# Side-chain swaps in a nanobody against a MarR family regulator

The target is a DNA-binding MarR family transcriptional regulator from Actinomycetes.

Target sequence: MTEPGTGGPADPLGAPSDAAAEDEAFDELVHAPLRLRTCALLDQAHDVRFAVLQEVLGVSASVLSKHVSALGRAGYVTVGKHWADQRTRTTVRLTPAGRRAYRAHVAALRAIVGEG

Starting nanobody, numbered sequentially along the chain: EVQLVESGGGLVQPGGSLRLSCAASGFTFTPLTSIHWVRRAPGKGEELVARIWIFQGTTYYADSVKGRFTISADISKNTAYLQMNSLRVEDTAVYYCARVNYALNDDDYGDPTVHWGQGTLVTVSS

Co-folded model of the target and the binder:
Amino acid sequence: MTEPGTGGPADPLGAPSDAAAEDEAFDELVHAPLRLRTCALLDQAHDVRFAVLQEVLGVSASVLSKHVSALGRAGYVTVGKHWADQRTRTTVRLTPAGRRAYRAHVAALRAIVGEG
Amino acid sequence: EVQLVESGGGLVQPGGSLRLSCAASGFTFTPLTSIHWVRRAPGKGEELVARIWIFQGTTYYADSVKGRFTISADISKNTAYLQMNSLRVEDTAVYYCARVNYALNDDDYGDPTVHWGQGTLVTVSS
């Protein structure tokens, strides 16, 4: 909750109430090394194939699935399945809430390690 | 425009070595960009020989070349390399490099966009 900007006659001065999108909010779920790297990759795309995440991150399917599931239970990612080229393709994307949580977490990390 | 130009192919004796280069221009690598080396022997299909994720350095090698070939990249030169050691007659093929970008818009469902080079011939023969 935050919010509002006020002062004198200038309620428009100000701090837009929902600058919370840039707020710092350390997120323990996102902070785990593999989940942090996963979110960083997903923030650069709309959808990323599960197999591509495995290859980039250098981890097994079971390890990645565990962490993607944890992000999914928090509402931070969704998993899609698509039929194409005689097979099912599994993709992962950040939800709007997940993208906000990731970016707020990065801002909190910047505050911890120094001004950027 | 996106361009990939392979070089370094040629004729070499069994047991010899060659280094292939793949010079890229007209695009910026991203963390979801990989470079692939693919070969096609006369009358045969394509074989993925090696792949590197440019930023992470994570690699893949086909079993047929593991231990003999090494893929690498120099981001500052926009160039990928394939060092081929202990070459065998069955390595004879046209070698192509490809830039593969994954998953950048909603309509692709994570399908890659691929740009191919023109290929360089490697002949292993005495």

All structures and outcomes here are a model's predictions, and none has been checked by experiment.

## W53E

Q: In the starting nanobody, our first template, W53 of CDR2 rests against the target's helical residues V52, E55 and V56. Does W53E weaken or strengthen the predicted association?

A: It weakens it greatly, and the candidate has no reliable pose. Glutamate probably fails to cover the valines and is repelled by target E55.

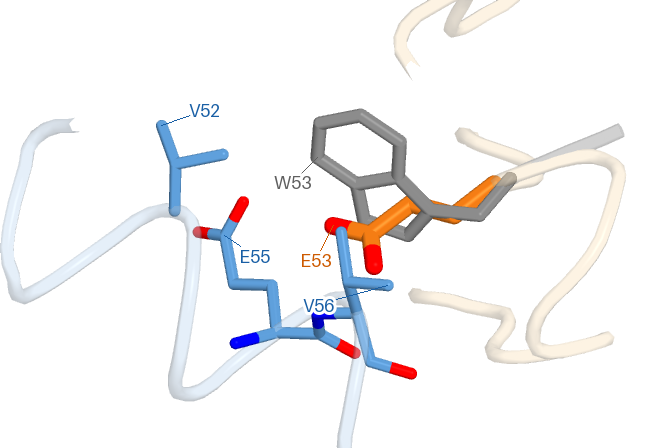
W53E laid onto the template's pose by target V52, E55 and V56, with the old side chain gray, the new one orange and target residues blue. These views use one predicted model apiece and draw its polar contacts as dashes; a bond that most other predictions lack is treated as absent in the text.

## P31L

Q: P31 in CDR1 touches target Q44. What's the predicted binding verdict on P31L?

A: Favorable, and this candidate becomes the template. L31 reaches target A40 and L41 as well as Q44, and binder L32 now meets Q44 too. Leucine's longer nonpolar side chain seems to cover this helix better.

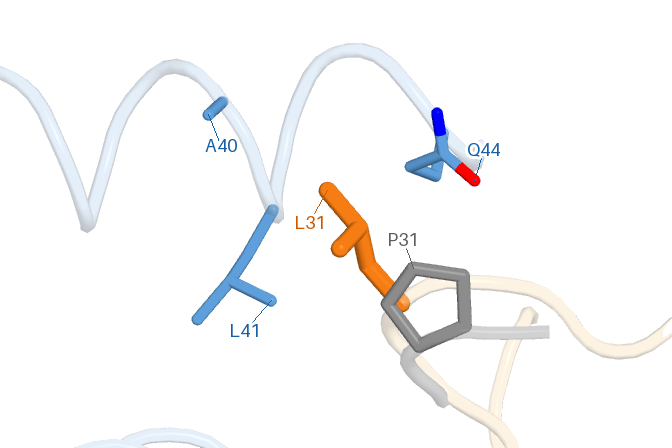
P31L beside target A40, L41 and Q44.

## G110L

Q: The backbone of G110 in CDR3 hydrogen-bonds to target R49 and R89. Where does G110L stand against the template in modelled binding?

A: Behind it. L110 only grazes target R49, H82, R89 and T91, and binder Y109 comes off H82. A side chain here may keep the loop from settling close.

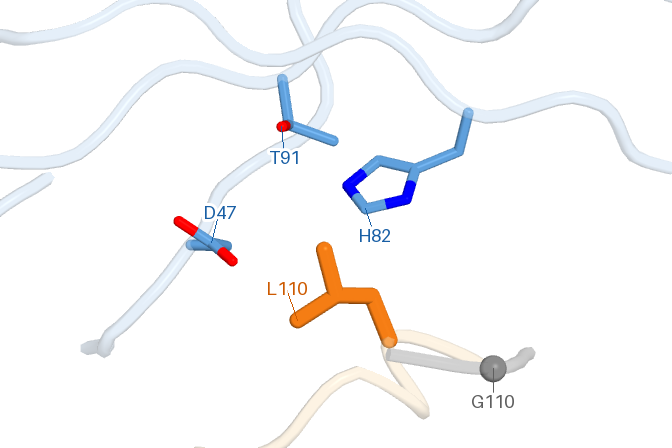
G110L near target D47, H82 and T91, with the old binder laid onto the new pose.

## Y109D

Q: Y109 in CDR3 lies against H82 on the target's strands and hydrogen-bonds to R93 and, through its backbone, R89. Is Y109D expected to loosen or tighten binding?

A: To loosen it. D109 merely brushes target R49, and binder G110 loses its bond to that arginine. Aspartate is probably too short to replace the ring, despite the positive charges nearby.

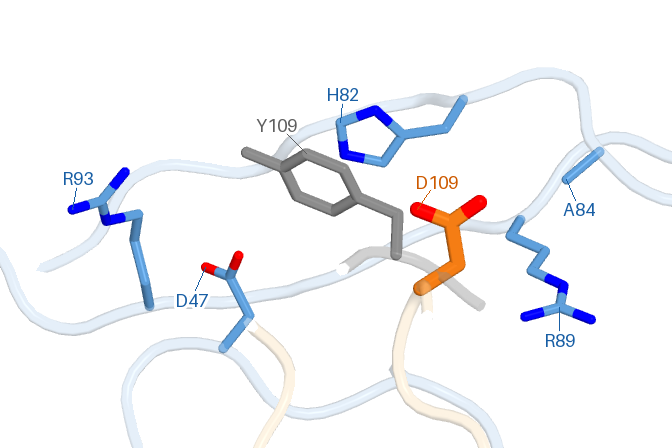
Y109D with target D47, H82, A84, R89 and R93.

## W53M

Q: Binder W53 spans target V52, E55 and V56. What's the verdict on W53M?

A: Unfavorable: weaker predicted binding. M53 keeps only V56, and binder T58 loses its hydrogen bond to that residue's backbone. CDR3 gains contacts with target D47 and D85, but these apparently cannot make up for the broad ring.

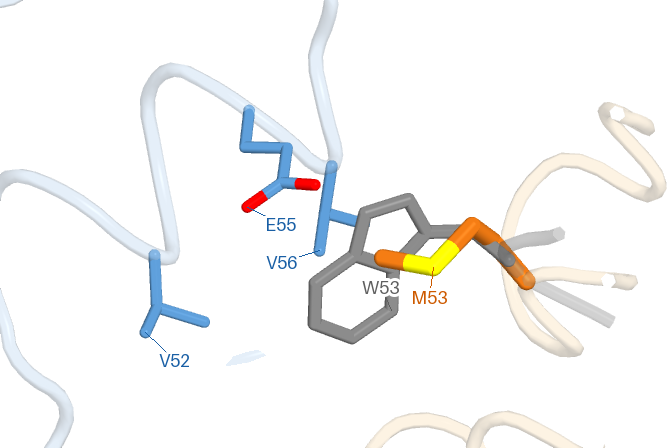
W53M against target V52, E55 and V56.

## Y102T

Q: Y102 in CDR3 leans on target V52. Where does Y102T place in computed binding?

A: Behind the template. T102 still touches V52, but binder D111 loses a salt bridge to target R49, while hydrogen bonds appear to target E55 and D47. The larger tyrosine may help hold CDR3 in shape.

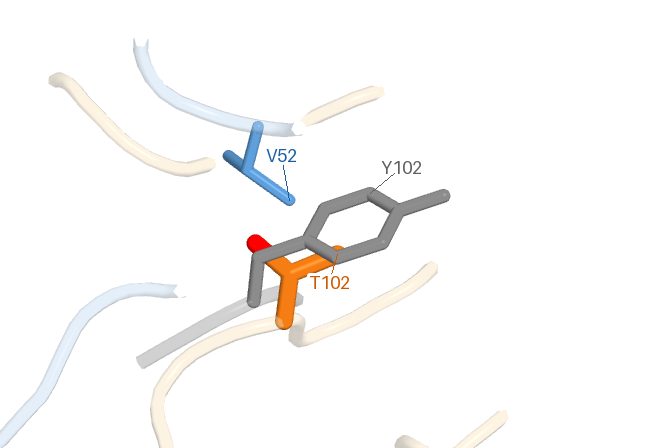
Y102T next to target V52.

## L32V

Q: L32 in CDR1 nestles among target L41, Q44 and V48. Does L32V weaken or strengthen the modelled association?

A: It weakens it sharply, and the nanobody can no longer be placed with confidence. Valine is also nonpolar, so leucine's reach and shape are probably what matter.

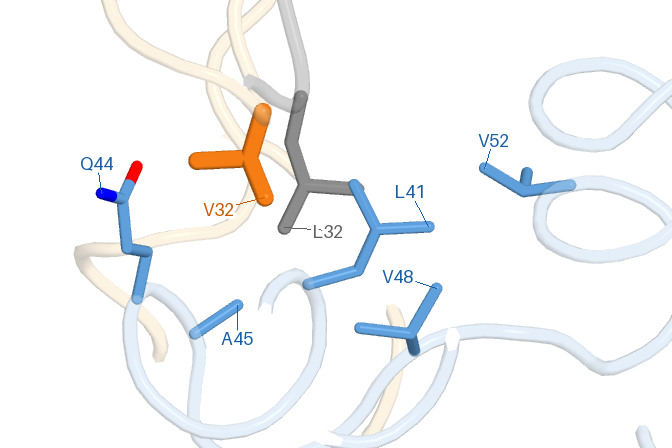
L32V among target L41, Q44, A45, V48 and V52.

## S34A

Q: S34 in CDR1 makes no lasting contact with the target. What's the binding verdict on S34A?

A: Favorable: stronger predicted binding, so the swap joins P31L in the template. A34 has no consistent partner on the target either, and the contacts leave the gain unexplained.

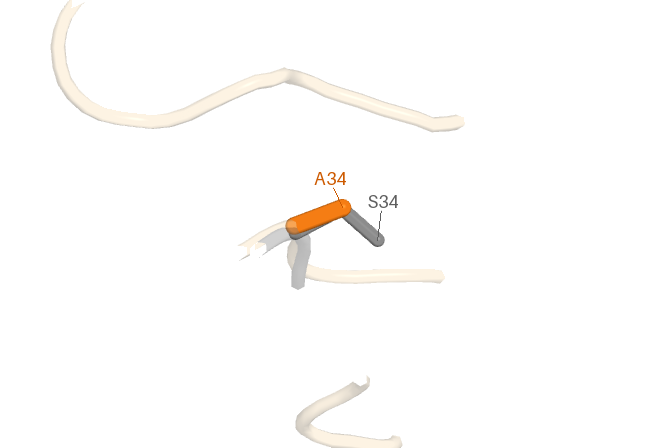
S34A, with no target residue close enough to draw.

## W53V

Q: In this template, binder W53 still covers target V52, E55 and V56. Where does W53V stand in predicted binding?

A: Far behind, with no dependable pose. Taken with the methionine result, this suggests the patch needs a large, flat side chain and that nonpolar character alone is insufficient.

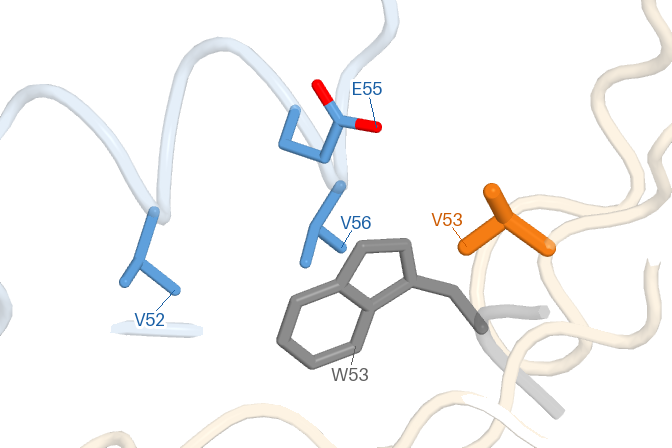
W53V by target V52, E55 and V56.

## L104G

Q: L104 in CDR3 shares a backbone-to-backbone hydrogen bond with target Q44. Does L104G weaken or strengthen the computed association?

A: It strengthens it, and the swap is carried into the template. G104 keeps the same bond, so the contacts offer no clear reason. Glycine may let the loop bend more comfortably.

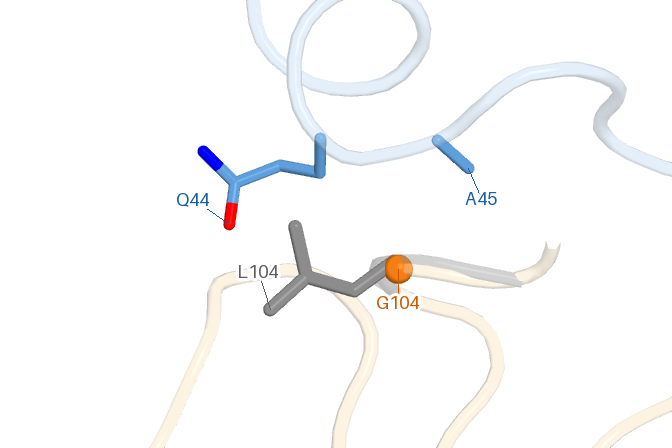
L104G alongside target Q44 and A45.

## Q56K

Q: The binder's Q56, in CDR2, sits against the target's V56. What's the verdict on Q56K?

A: Strongly unfavorable: much weaker binding is predicted. K56 lands near target R37, and binder Y109 loses its backbone bond to target R89. Repulsion between the lysine and R37 is the likely cause.

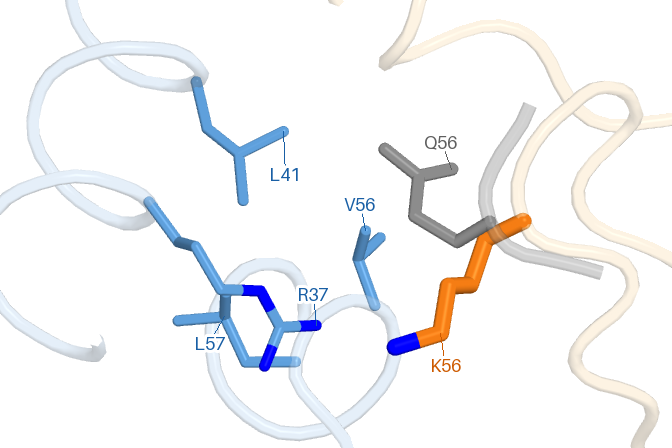
Q56K near target R37, L41, V56 and L57.

## T30V

Q: T30 in CDR1 just skims target Q44. How does T30V compare with the template in expected binding?

A: It falls behind. V30 touches Q44 just as lightly, while binder L31 and W53 gain hydrogen bonds to target Q44 and E55, respectively. These contacts do not account for the decline.

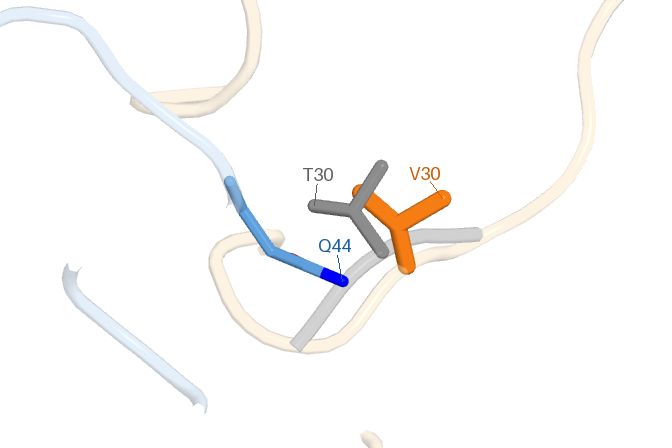
T30V beside target Q44.

## G110E

Q: Binder G110 holds target R49 through a backbone hydrogen bond. Does G110E weaken or strengthen the predicted association?

A: It weakens it severely. E110 hardly meets R49, and binder D108 loses both its backbone bond to target H82 and its salt bridge to R93. Any attraction to the arginine seems outweighed by disturbing the loop.

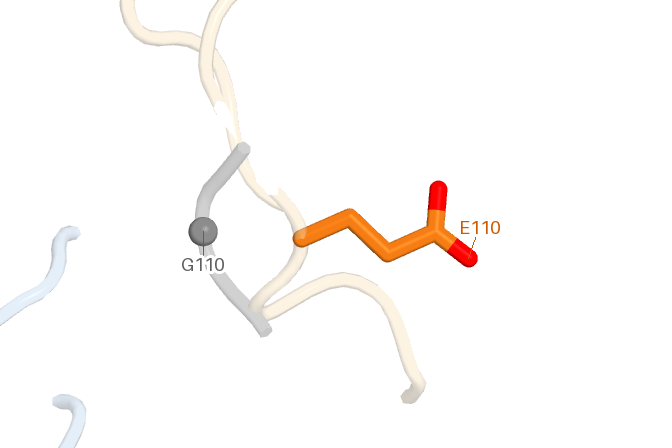
G110E, with the old binder laid onto the new pose and no target residue near enough to draw.

## G110I

Q: The template retains G110 and its backbone bond to target R49. What's the verdict on G110I?

A: Unfavorable: far weaker modelled binding. I110 makes no stable contact. Binder G104 and D108 lose their backbone bonds to target Q44 and H82, although D108 escapes the like charge of target D47 and binder D106 bonds to target H46. With leucine, glutamate and isoleucine all trailing, the loop probably needs glycine's small size or flexibility.

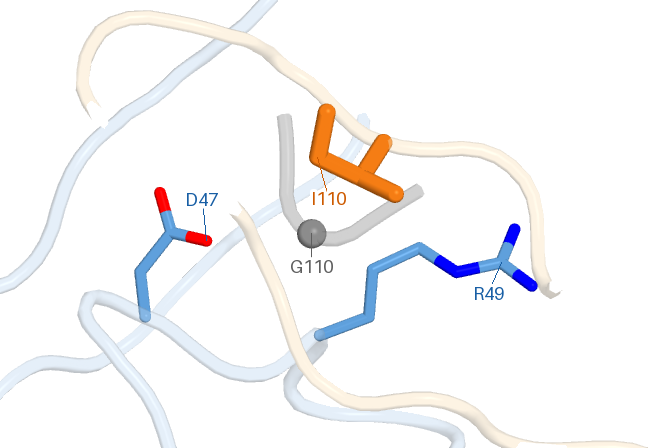
G110I with target D47 and R49.

## R51S

Q: R51 in CDR2 forms a salt bridge with target E55. Where does R51S stand in computed binding?

A: Behind the template. S51 has no steady hold on the target. Binder W53 gains a hydrogen bond to E55, and binder Y109 shifts its backbone bond from target R89 to R49. Neither appears to replace the lost charge pair.

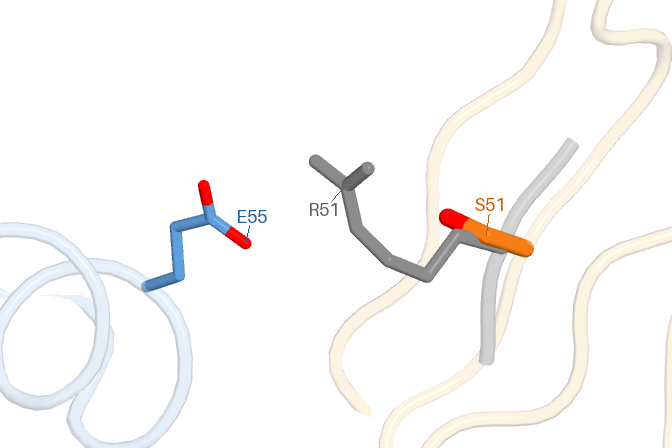
R51S by target E55.

## L31D

Q: Binder L31 covers target A40, L41 and Q44. Is L31D predicted to weaken or strengthen the association?

A: To weaken it. D31 keeps L41 and hydrogen-bonds to Q44, but gives up A40. New bonds also form to target E55 and H46, yet a charge likely suits this partly nonpolar patch less well than leucine.

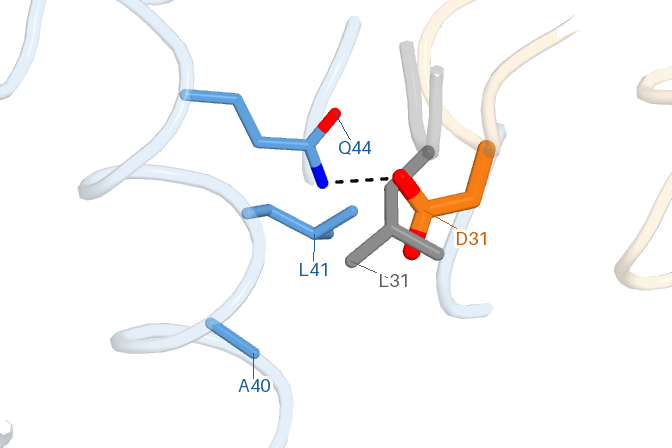
L31D against target A40, L41 and Q44.

## L31P

Q: With binder L31 still on target A40, L41 and Q44, what's the verdict on L31P, which restores the starting residue?

A: Unfavorable: much weaker expected binding. P31 touches L41 and Q44 but misses A40. Binder L32 and G104 lose their contacts with Q44, and binder D108 its bond to target H82. Proline's short, rigid ring may alter how both CDR1 and CDR3 sit.

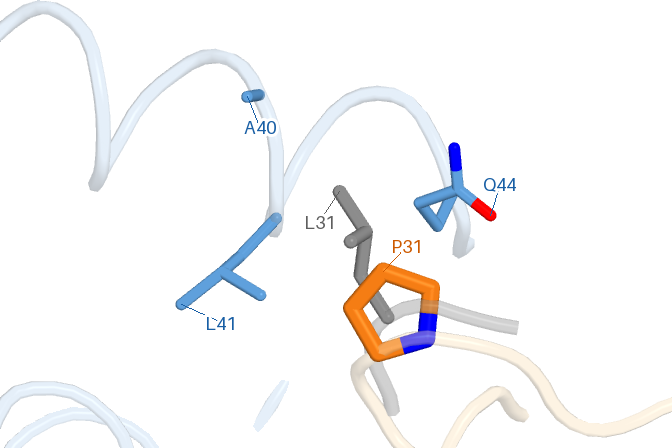
L31P beside target A40, L41 and Q44.

## P31L, S34A and L104G together

The best candidate overall carries these three swaps. Its predicted binding ranks far above the start's, and its interface is modelled with confidence.

Final sequence: EVQLVESGGGLVQPGGSLRLSCAASGFTFTLLTAIHWVRRAPGKGEELVARIWIFQGTTYYADSVKGRFTISADISKNTAYLQMNSLRVEDTAVYYCARVNYAGNDDDYGDPTVHWGQGTLVTVSS

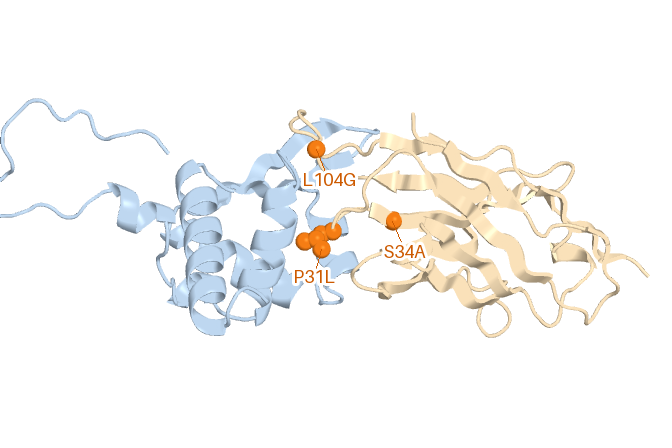
The whole final complex, with the target pale blue, the binder pale orange and the side chains that differ from the start as orange spheres.

On the target's helices, the predictions favor nonpolar side chains with enough reach. Binder L31 and L32 together cover target A40, L41, Q44 and V48, while the binder's aromatic W53 and Y102 share target V52, with W53 extending to E55 and V56. Beside them, binder R51 supplies a positive partner for target E55, binder T58 bonds to the backbone of target V56, and binder Q56 stays neutral near target R37.

Toward the target's loop and strands, they favor a close-fitting CDR3, with tyrosine at 109 against target H82 and glycine at 110 bonding to target R49. Binder D108 forms a salt bridge with target R93, and binder D111 with target R49 and R89, though no swap tests either aspartate. Alanine at binder position 34 and glycine at 104 are also preferred, as is threonine over valine at 30, for reasons the contacts do not show.

The predictions argue against shrinking binder residues 32, 51, 53, 102 or 109, placing proline or aspartate at 31, bringing a positive charge to 56, or adding bulk at 110.